Side-Chain Requirements of a Minibinder Against a Phospholipase D-like Protein

A site that mixes hydrophobic and charged groups requires a binder to cover nonpolar surface without stranding polar atoms away from water. The target studied here, a phospholipase D-like domain-containing protein from Bacteroidales, posed this problem across a helix, neighboring strands and loops. All structures were predicted, and every outcome was computed from the modelled interface rather than measured.

Target sequence: MYKRRLKGYASVGYKIQQSDSKDLFGVGQSAIFTGKNYQDSFFADLLNASKSIIISATKLWFAKRVPILELLAELSARGVEVIVFTRQLSDKDKMLLSGVQVNVKEKLSLHASIIDKSVVWYGSVNYLGYNAEDNHTMRIMESSIAEEVIEILYE

Starting minibinder, 69 residues: NKMTLPELIYALRKLLILINLYGFMLQNAEKDEEFDEESIEKIRKKYKMLIEEAREVVEKIEEAIEEEQ

A model of the two together, with the target as the first chain:
């Protein structure tokens, strides 16, 4: 059933988390998650969104019933502005993302999610695709960084 | 117009976050066979520039600590 061969997302995030690197930004100011354990906290942030969600994912990969698609559609229906950046958009994926604005950016290299222009997720985790256990993502709450990341996406 | 130690620490914190973010951008781009070398080099130049800026801030932090002693 599963397509097994992930391109080598090295275990950088896993190694960082294993090395207690959380202290680079100070205790309690940021968090590190793996491709296996990020989803509960990420979905909690999405559920709490009130204004905007921007997700940058260089490749889209959806199983037939992906909870995040249902959540994004619900948030959009509630009036939250939902925007996705990706490198390519198939007709199938366009249909699955109905109600979501999609910006195609062919030179996109950033995996990030910005929630209400204040919470920033970034790393090797693809928030709209498949992830290995050794992928990781940082979570920070810093509006000045959110602004920088948004500027990068719209260049 | 000398930055205080708290201001320097805050600046360093932001630079370290941006270095980490650009590091992921570079890694993602280098793993992608469709990414052209010019685009990768643009990311690499920004990454290196951020590291140099962080190094300069660390030097200023060291100076600020020595002046307080």
């Amino acid at each position: 059933m599963y397509k097994r061969r992930l391109k080598g997302y090295a275990s950088v995030g896993y190694k960082i988390q294993q090395s207690d690197s959380k202290d680079l930004f100070g205790v309690g100011q940021s968090a590190i998650f793996t491709g296996k354990n990020y989803q509960d906290s990420f979905f909690a942030d999405l559920l709490n969104a009130s204004k905007s969600i921007i997700i940058s994912a260089t490749k889209l990969w959806f199983a037939k019933r992906v909870p995040i698609l249902e959540l994004l559609a619900e948030l959009s229906a509630r009036g939250v502005e939902v925007i996705v950046f990706t490198r390519q958009l198939s007709d199938k994926d366009k249909m699955l993302l109905s109600g979501v604005q999609v910006n195609v950016k062919e030179k996109l290299s950033l995996h990030a999610s910005i929630i209400d222009k204040s919470v920033v997720w970034y790393g090797s985790v693809n928030y709209l695709g498949y992830n290995a256990e050794d992928n990781h993502t940082m979570r920070i709450m810093e509006s000045s960084i959110a602004e920088e990341v948004i500027e990068i996406l719209y260049e | 117009n000398k930055m205080t130690l708290p201001e320097l620490i805050y600046a360093l914190r932001k630079l370290l976050i941006l270095i980490n973010l650009y590091g992921f951008m570079l890694q993602n781009a280098e793993k992608d066979e469709e990414f052209d070398e010019e685009s990768i080099e643009k990311i690499r130049k920004k990454y290196k520039m951020l590291i140099e800026e962080a190094r300069e801030v660390v030097e200023k932090i060291e100076e600020a600590i020595e002046e307080e002693q």

The binder's first helix laid Ile17, Leu18, Leu21, Tyr22, Phe24 and Met25 across a target surface that included Leu110, Tyr122, Ile140, Ile145 and Ile152. At one end, binder Tyr10, Arg13 and Lys14 met target Glu142 and Ser144. At the other, the binder's loop and second helix approached target Arg87 and Lys107. Each mutant was made from, and compared with, the best design so far, termed the baseline.

(1) L16I with N20R ranked about level with the starting design, which remained the baseline. Binder position 16 stayed off the target. Arg20 retained packing on target Tyr122 and reached Met138, but lacked the asparagine's hydrogen bond to the tyrosine. Binder Arg13 lost its salt bridge to target Glu142, although new packing elsewhere may have compensated.

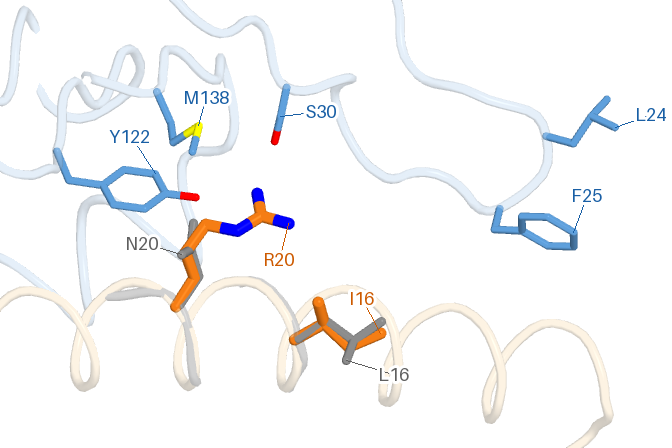
N20R and L16I near target Phe25, Tyr122 and Met138, with old side chains gray, new ones orange and target residues blue. Here and below, any dashes link polar atoms that lie close in one sampled model; some don't hold up in repeat predictions, and the text doesn't count them.

(2) The predicted effect of K14E with F35P was neutral, and neither was kept. Binder Glu14 preserved the hydrogen bond to target Ser144 and touched Ile145, but brought like charge near Glu142. Proline gave up the phenylalanine's packing on the target loops. In the shifted pose, a salt bridge from binder Glu38 to target Lys107 possibly offset these costs.

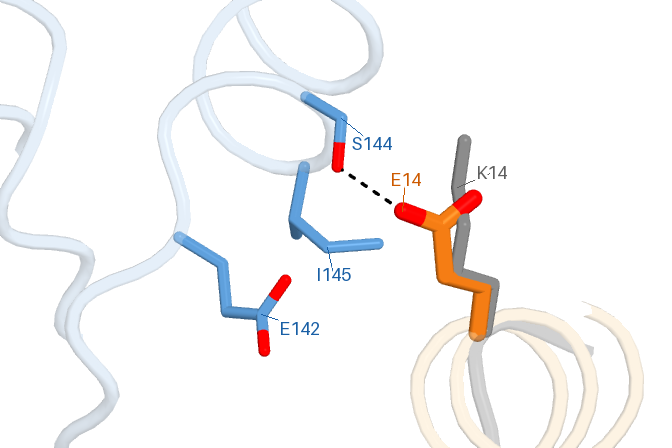
K14E beside target Glu142, Ser144 and Ile145.

(3) R13S with Q27I ranked worse. Serine, short and uncharged, could not reproduce the salt bridge to target Glu142, and binder position 27 lost its marginal contact with target Ser124. Binder Phe35 also left target Leu108. Removing the arginine seemed the likelier cause, although the mutations were not separated.

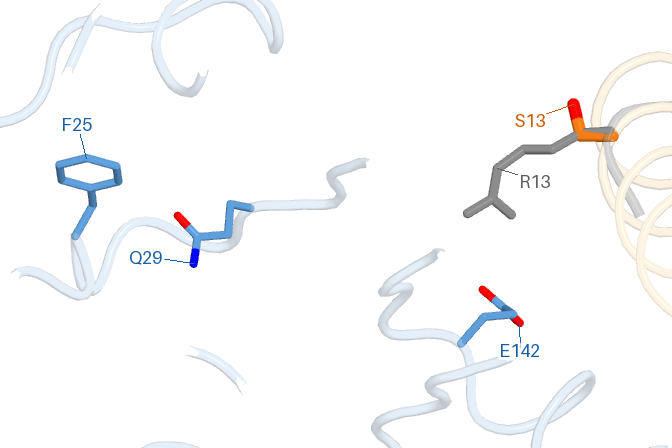
R13S with target Phe25, Gln29 and Glu142.

(4) R13D with I17M was computed to be unfavorable. Aspartate replaced an attraction to target Glu142 with a nearby like charge. Binder Met17 kept target Ile145 but exchanged Tyr122 and Ile140 for Glu142, so repulsion and poorer hydrophobic packing may both have contributed.

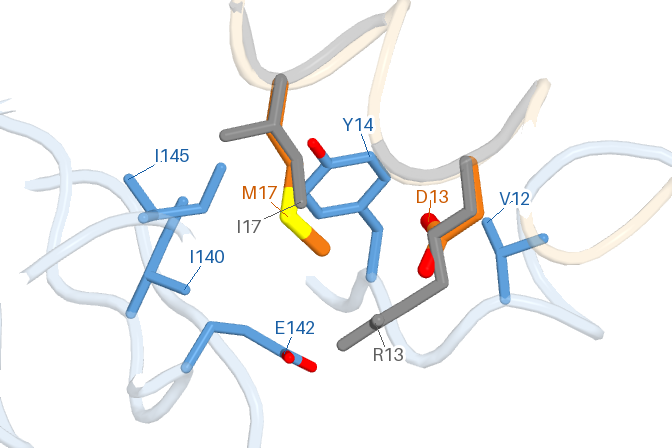
I17M and R13D near target Ile140, Glu142 and Ile145, with the old binder laid onto the new pose.

(5) Y22W with M25A left the ranking essentially unchanged, and the baseline stood. Tryptophan rested on target Ile152 as tyrosine had. Binder Ala25 touched target Ser109 instead of Leu110 and Ile152, suggesting that methionine's reach was dispensable, at least beside the larger ring.

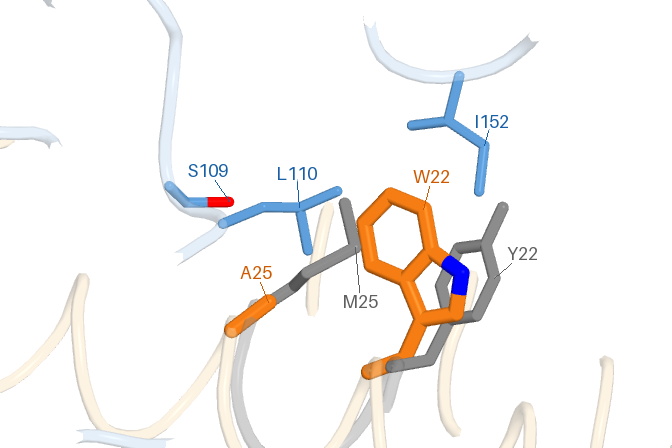
M25A and Y22W with target Ser109, Leu110 and Ile152.

(6) D32N with F35M was predicted to stabilize the complex, and this mutant became the baseline. Binder Asn32 still lay against target Arg87 but traded the salt bridge for a hydrogen bond to the target's Glu106 backbone; an amide, unlike a carboxylate, can donate such bonds. Binder Met35 retained only target Lys107. As the pose shifted, binder Asn28 gained a backbone hydrogen bond to target Arg87 and packing on Ser109, while binder Arg13 lost its salt bridge. Better seating against the loops may explain the gain.

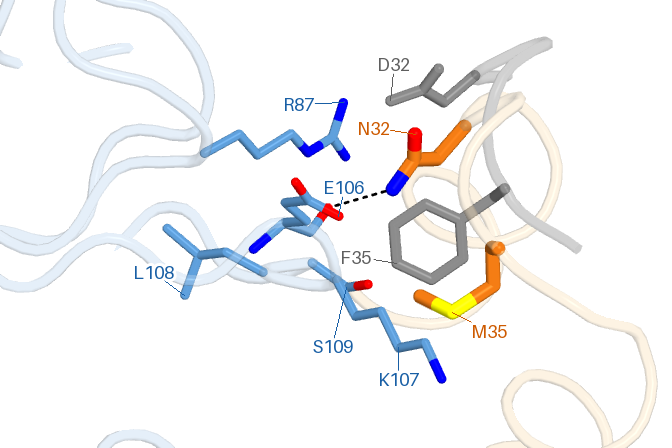
F35M and D32N among target Arg87, Glu106, Lys107 and Ser109.

(7) For R13I with N32E, the predicted effect was negative. Binder Arg13 had come to contact target Val27 and Ser30, and isoleucine held neither. Binder Glu32 formed salt bridges with target Lys59 and Arg87, but both recently acquired backbone hydrogen bonds disappeared. The added ion pairs apparently did not repay the combined losses.

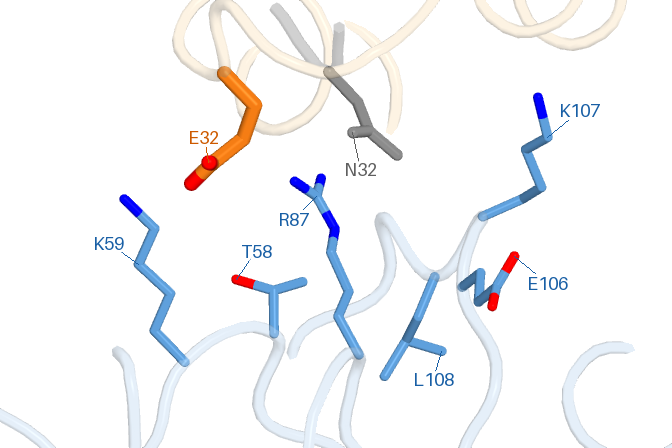
N32E with target Lys59, Arg87 and Glu106.

(8) F24L with M35F ranked worse than the baseline. The binder's Phe24 ring had spanned target Tyr122, Gly123, Ser124 and His136, whereas the smaller leucine missed Ser124 and His136. Restoring binder Phe35 added packing on target Ser109, but binder Asn32 lost its contacts. Either reduced coverage or a disturbed loop could have been responsible.

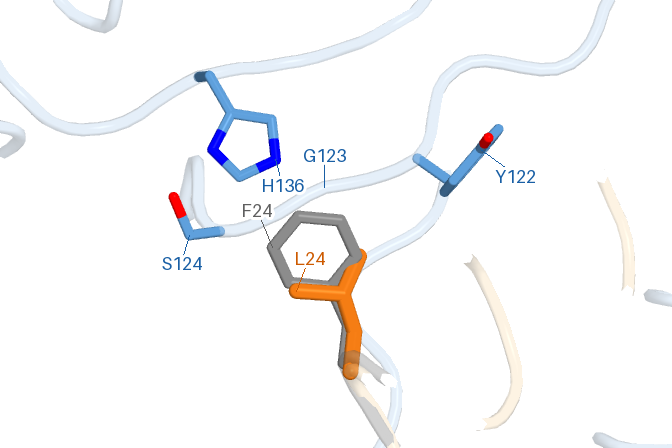
F24L against target Tyr122, Gly123, Ser124 and His136.

(9) L21A with S39N was predicted to destabilize the complex severely. The binder adopted a different pose, with Ala21 on target Ile140 instead of Leu110 and Tyr122, and binder Asn39 lacked the serine's hydrogen bond to target Lys107. Truncating a central hydrophobic residue plausibly removed an anchor, though the polar loss may also have mattered.

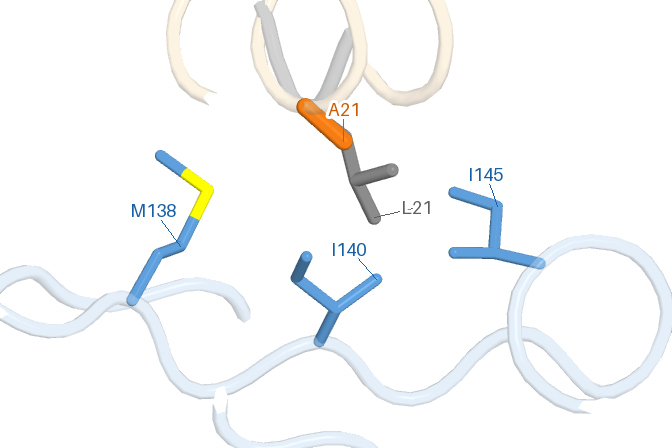
L21A near target Met138, Ile140 and Ile145, with the old binder laid onto the new pose.

(10) The pairing of R13Q and N32D was computed to be unfavorable. Glutamine lost the arginine's contacts with target Val27 and Ser30. Aspartate recovered the salt bridge to target Arg87, but the backbone hydrogen bonds gained in mutant 6 vanished again. As in mutant 7, the cost of an acid at binder position 32 could not be distinguished from that of losing Arg13.

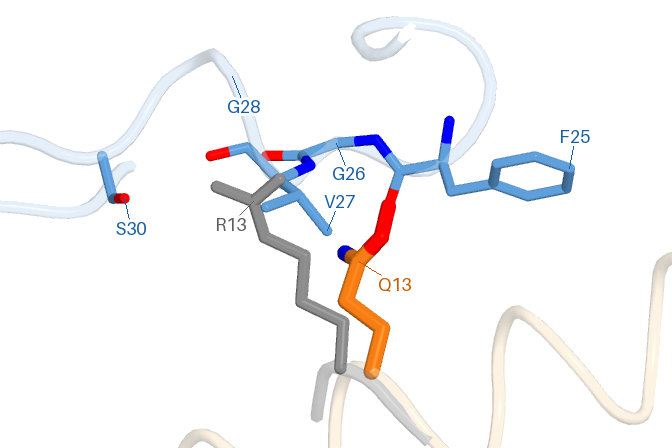
R13Q with target Phe25, Val27 and Ser30.

(11) P6A with E34G was computed to be neutral and was not carried forward. Binder Pro6 had only grazed target Leu24, and neither replacement made a lasting contact. Removing binder Glu34 relieved a like-charge approach to target Glu106 without evident benefit, perhaps because water already screened those charges.

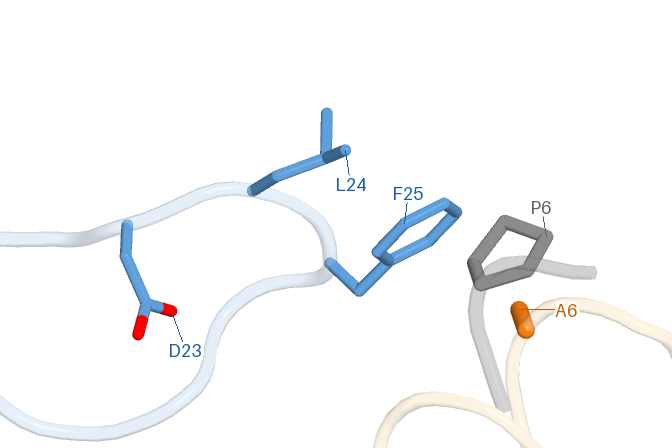
P6A near target Asp23, Leu24 and Phe25.

(12) L21I with V58R ranked better, and both mutations entered the baseline. Binder Ile21 contacted target Leu110 and Tyr122 just as leucine had, while position 58, on the binder's second helix, had no persistent target partner before or after. The contacts did not explain the gain, and neither mutation could be credited alone.

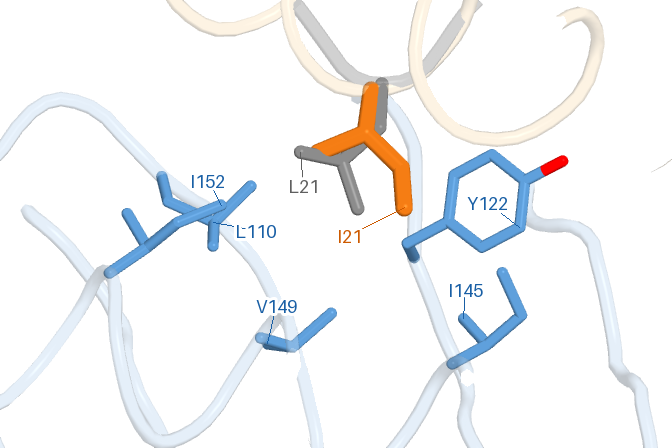
L21I among target Leu110, Tyr122, Ile145 and Val149.

(13) Y22W with M35Q had a strongly negative predicted effect. Tryptophan kept target Ile152 and added a hydrogen bond to Glu148, but glutamine scarcely reached target Lys107, which also lost its hydrogen bond with binder Ser39. Packing by binder Tyr10 and Lys14 lapsed too. Since Y22W was tolerated in mutant 5, suspicion fell on M35Q, although the backgrounds differed.

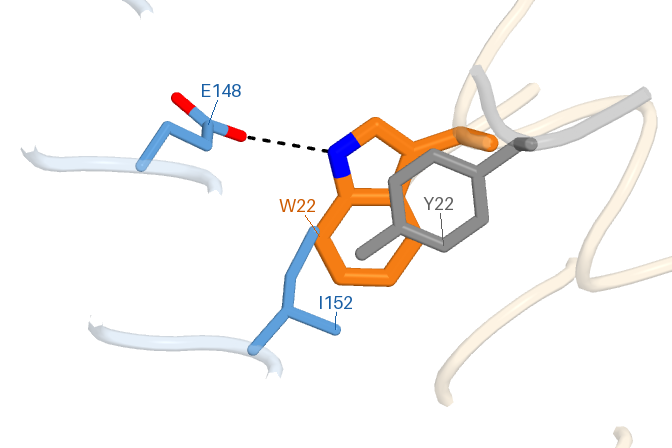
Y22W beside target Glu148 and Ile152.

(14) K14Q with D36Q ranked far worse. In the baseline, binder Lys14 hydrogen-bonded to target Ser144 and lay against Ile145, while binder Asp36 paired with target Lys107. The mutant could not be placed reliably, so weakening at both ends of the interface remained an inference.

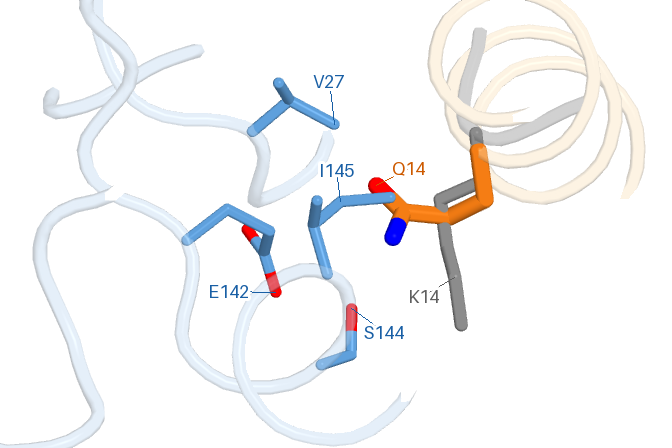
K14Q laid onto the earlier design's pose, near target Glu142, Ser144 and Ile145.

(15) R13L with L18S was computed to be highly unfavorable. Binder Arg13 had by now only brushed target Val27 and Gly28, whereas binder Leu18 covered target Ile145 and Glu148. A small polar serine would probably leave that helix surface exposed, but no trustworthy pose emerged to confirm this.

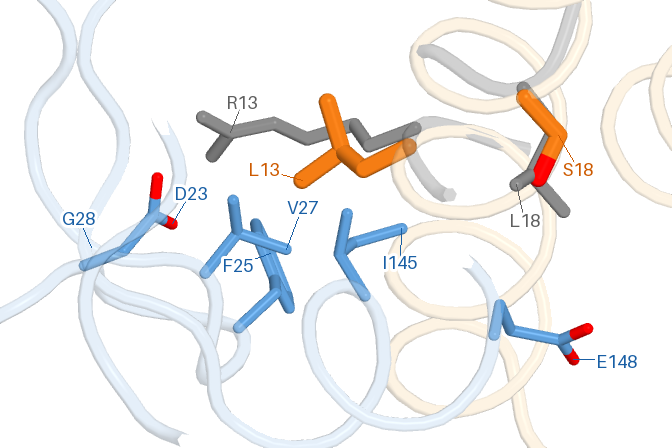
R13L and L18S laid onto the earlier design's pose, near target Val27, Gly28, Ile145 and Glu148.

(16) I17V with M25E was predicted to destabilize the complex greatly. In a shifted pose, valine kept target Ile145 and met Val27 but left Tyr122 and Ile140. Glutamate hydrogen-bonded to target Ser109 and Tyr122 while losing Ile152, and binder Ile21 came off target Leu110. The new bonds may not have repaid the cost of desolvating a carboxylate on this largely nonpolar surface.

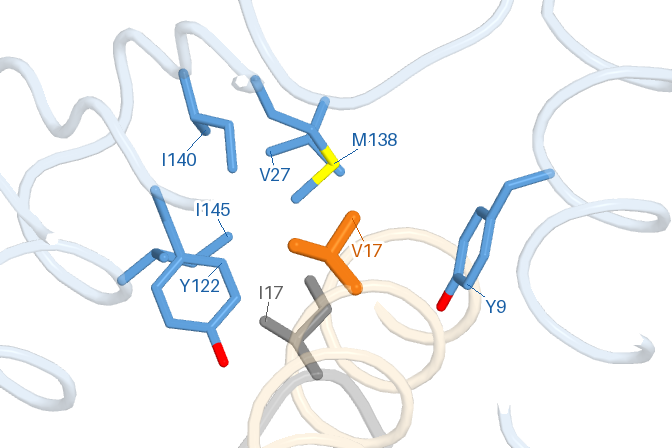
I17V with target Val27, Tyr122, Met138, Ile140 and Ile145.

(17) I17V with I43N ranked worse. The shorter valine again lost target Ile140, while binder position 43 stayed at the fringe of target Ser109. Binder Ile21 left target Leu110, and binder Asn32 and Ser39 lost hydrogen bonds. Both valine mutants were consistent with a preference for isoleucine at position 17, though neither isolated it.

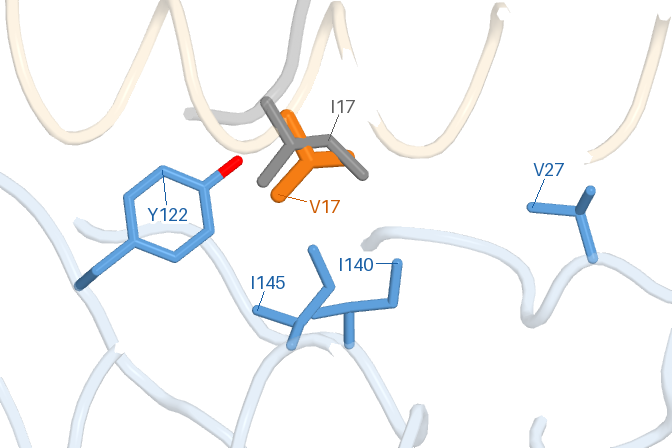
I17V beside target Val27, Tyr122, Ile140 and Ile145.

The best design overall was mutant 12, carrying L21I, D32N, F35M and V58R. It ranked better than the starting design, and its interface was predicted with confidence.

Final sequence: NKMTLPELIYALRKLLILINIYGFMLQNAEKNEEMDEESIEKIRKKYKMLIEEAREVREKIEEAIEEEQ

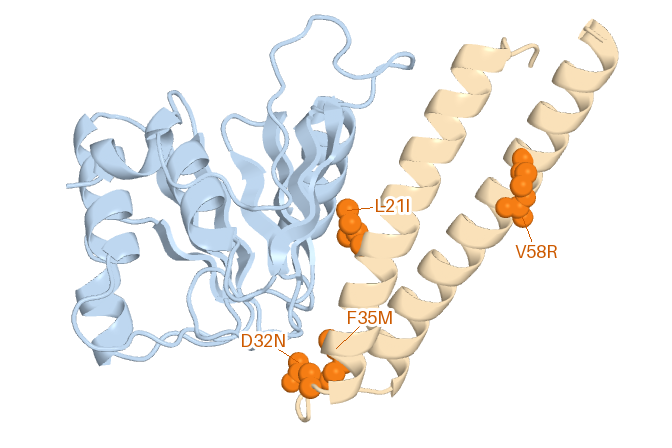
The whole final complex, with the target pale blue, the binder pale orange and side chains that differ from the start as orange spheres.

Taken together, and allowing for the paired mutations, the predictions favored a binder with a continuous hydrophobic helix face. It placed Ile17 on target Tyr122, Ile140 and Ile145, Leu18 on the target helix, a bulky aliphatic residue at position 21 on target Leu110 and Tyr122, and an aromatic ring at position 24 reaching target His136. At one edge, binder Tyr10 and Lys14 supplied hydrogen bonds around target Ser144, and every mutant lacking binder Arg13 ranked worse, although its salt bridge was dispensable. At the other, the favored arrangement had binder Asn28 and Asn32 making backbone-mediated hydrogen bonds, with a nonpolar Met35, an acidic Asp36 and the Ser39 hydroxyl gathered around target Lys107. The predictions argued against shrinking binder positions 17, 18, 21 and 24, placing an acid at 25 or a polar amide at 35, and exchanging the backbone hydrogen bonds near the loop for salt bridges.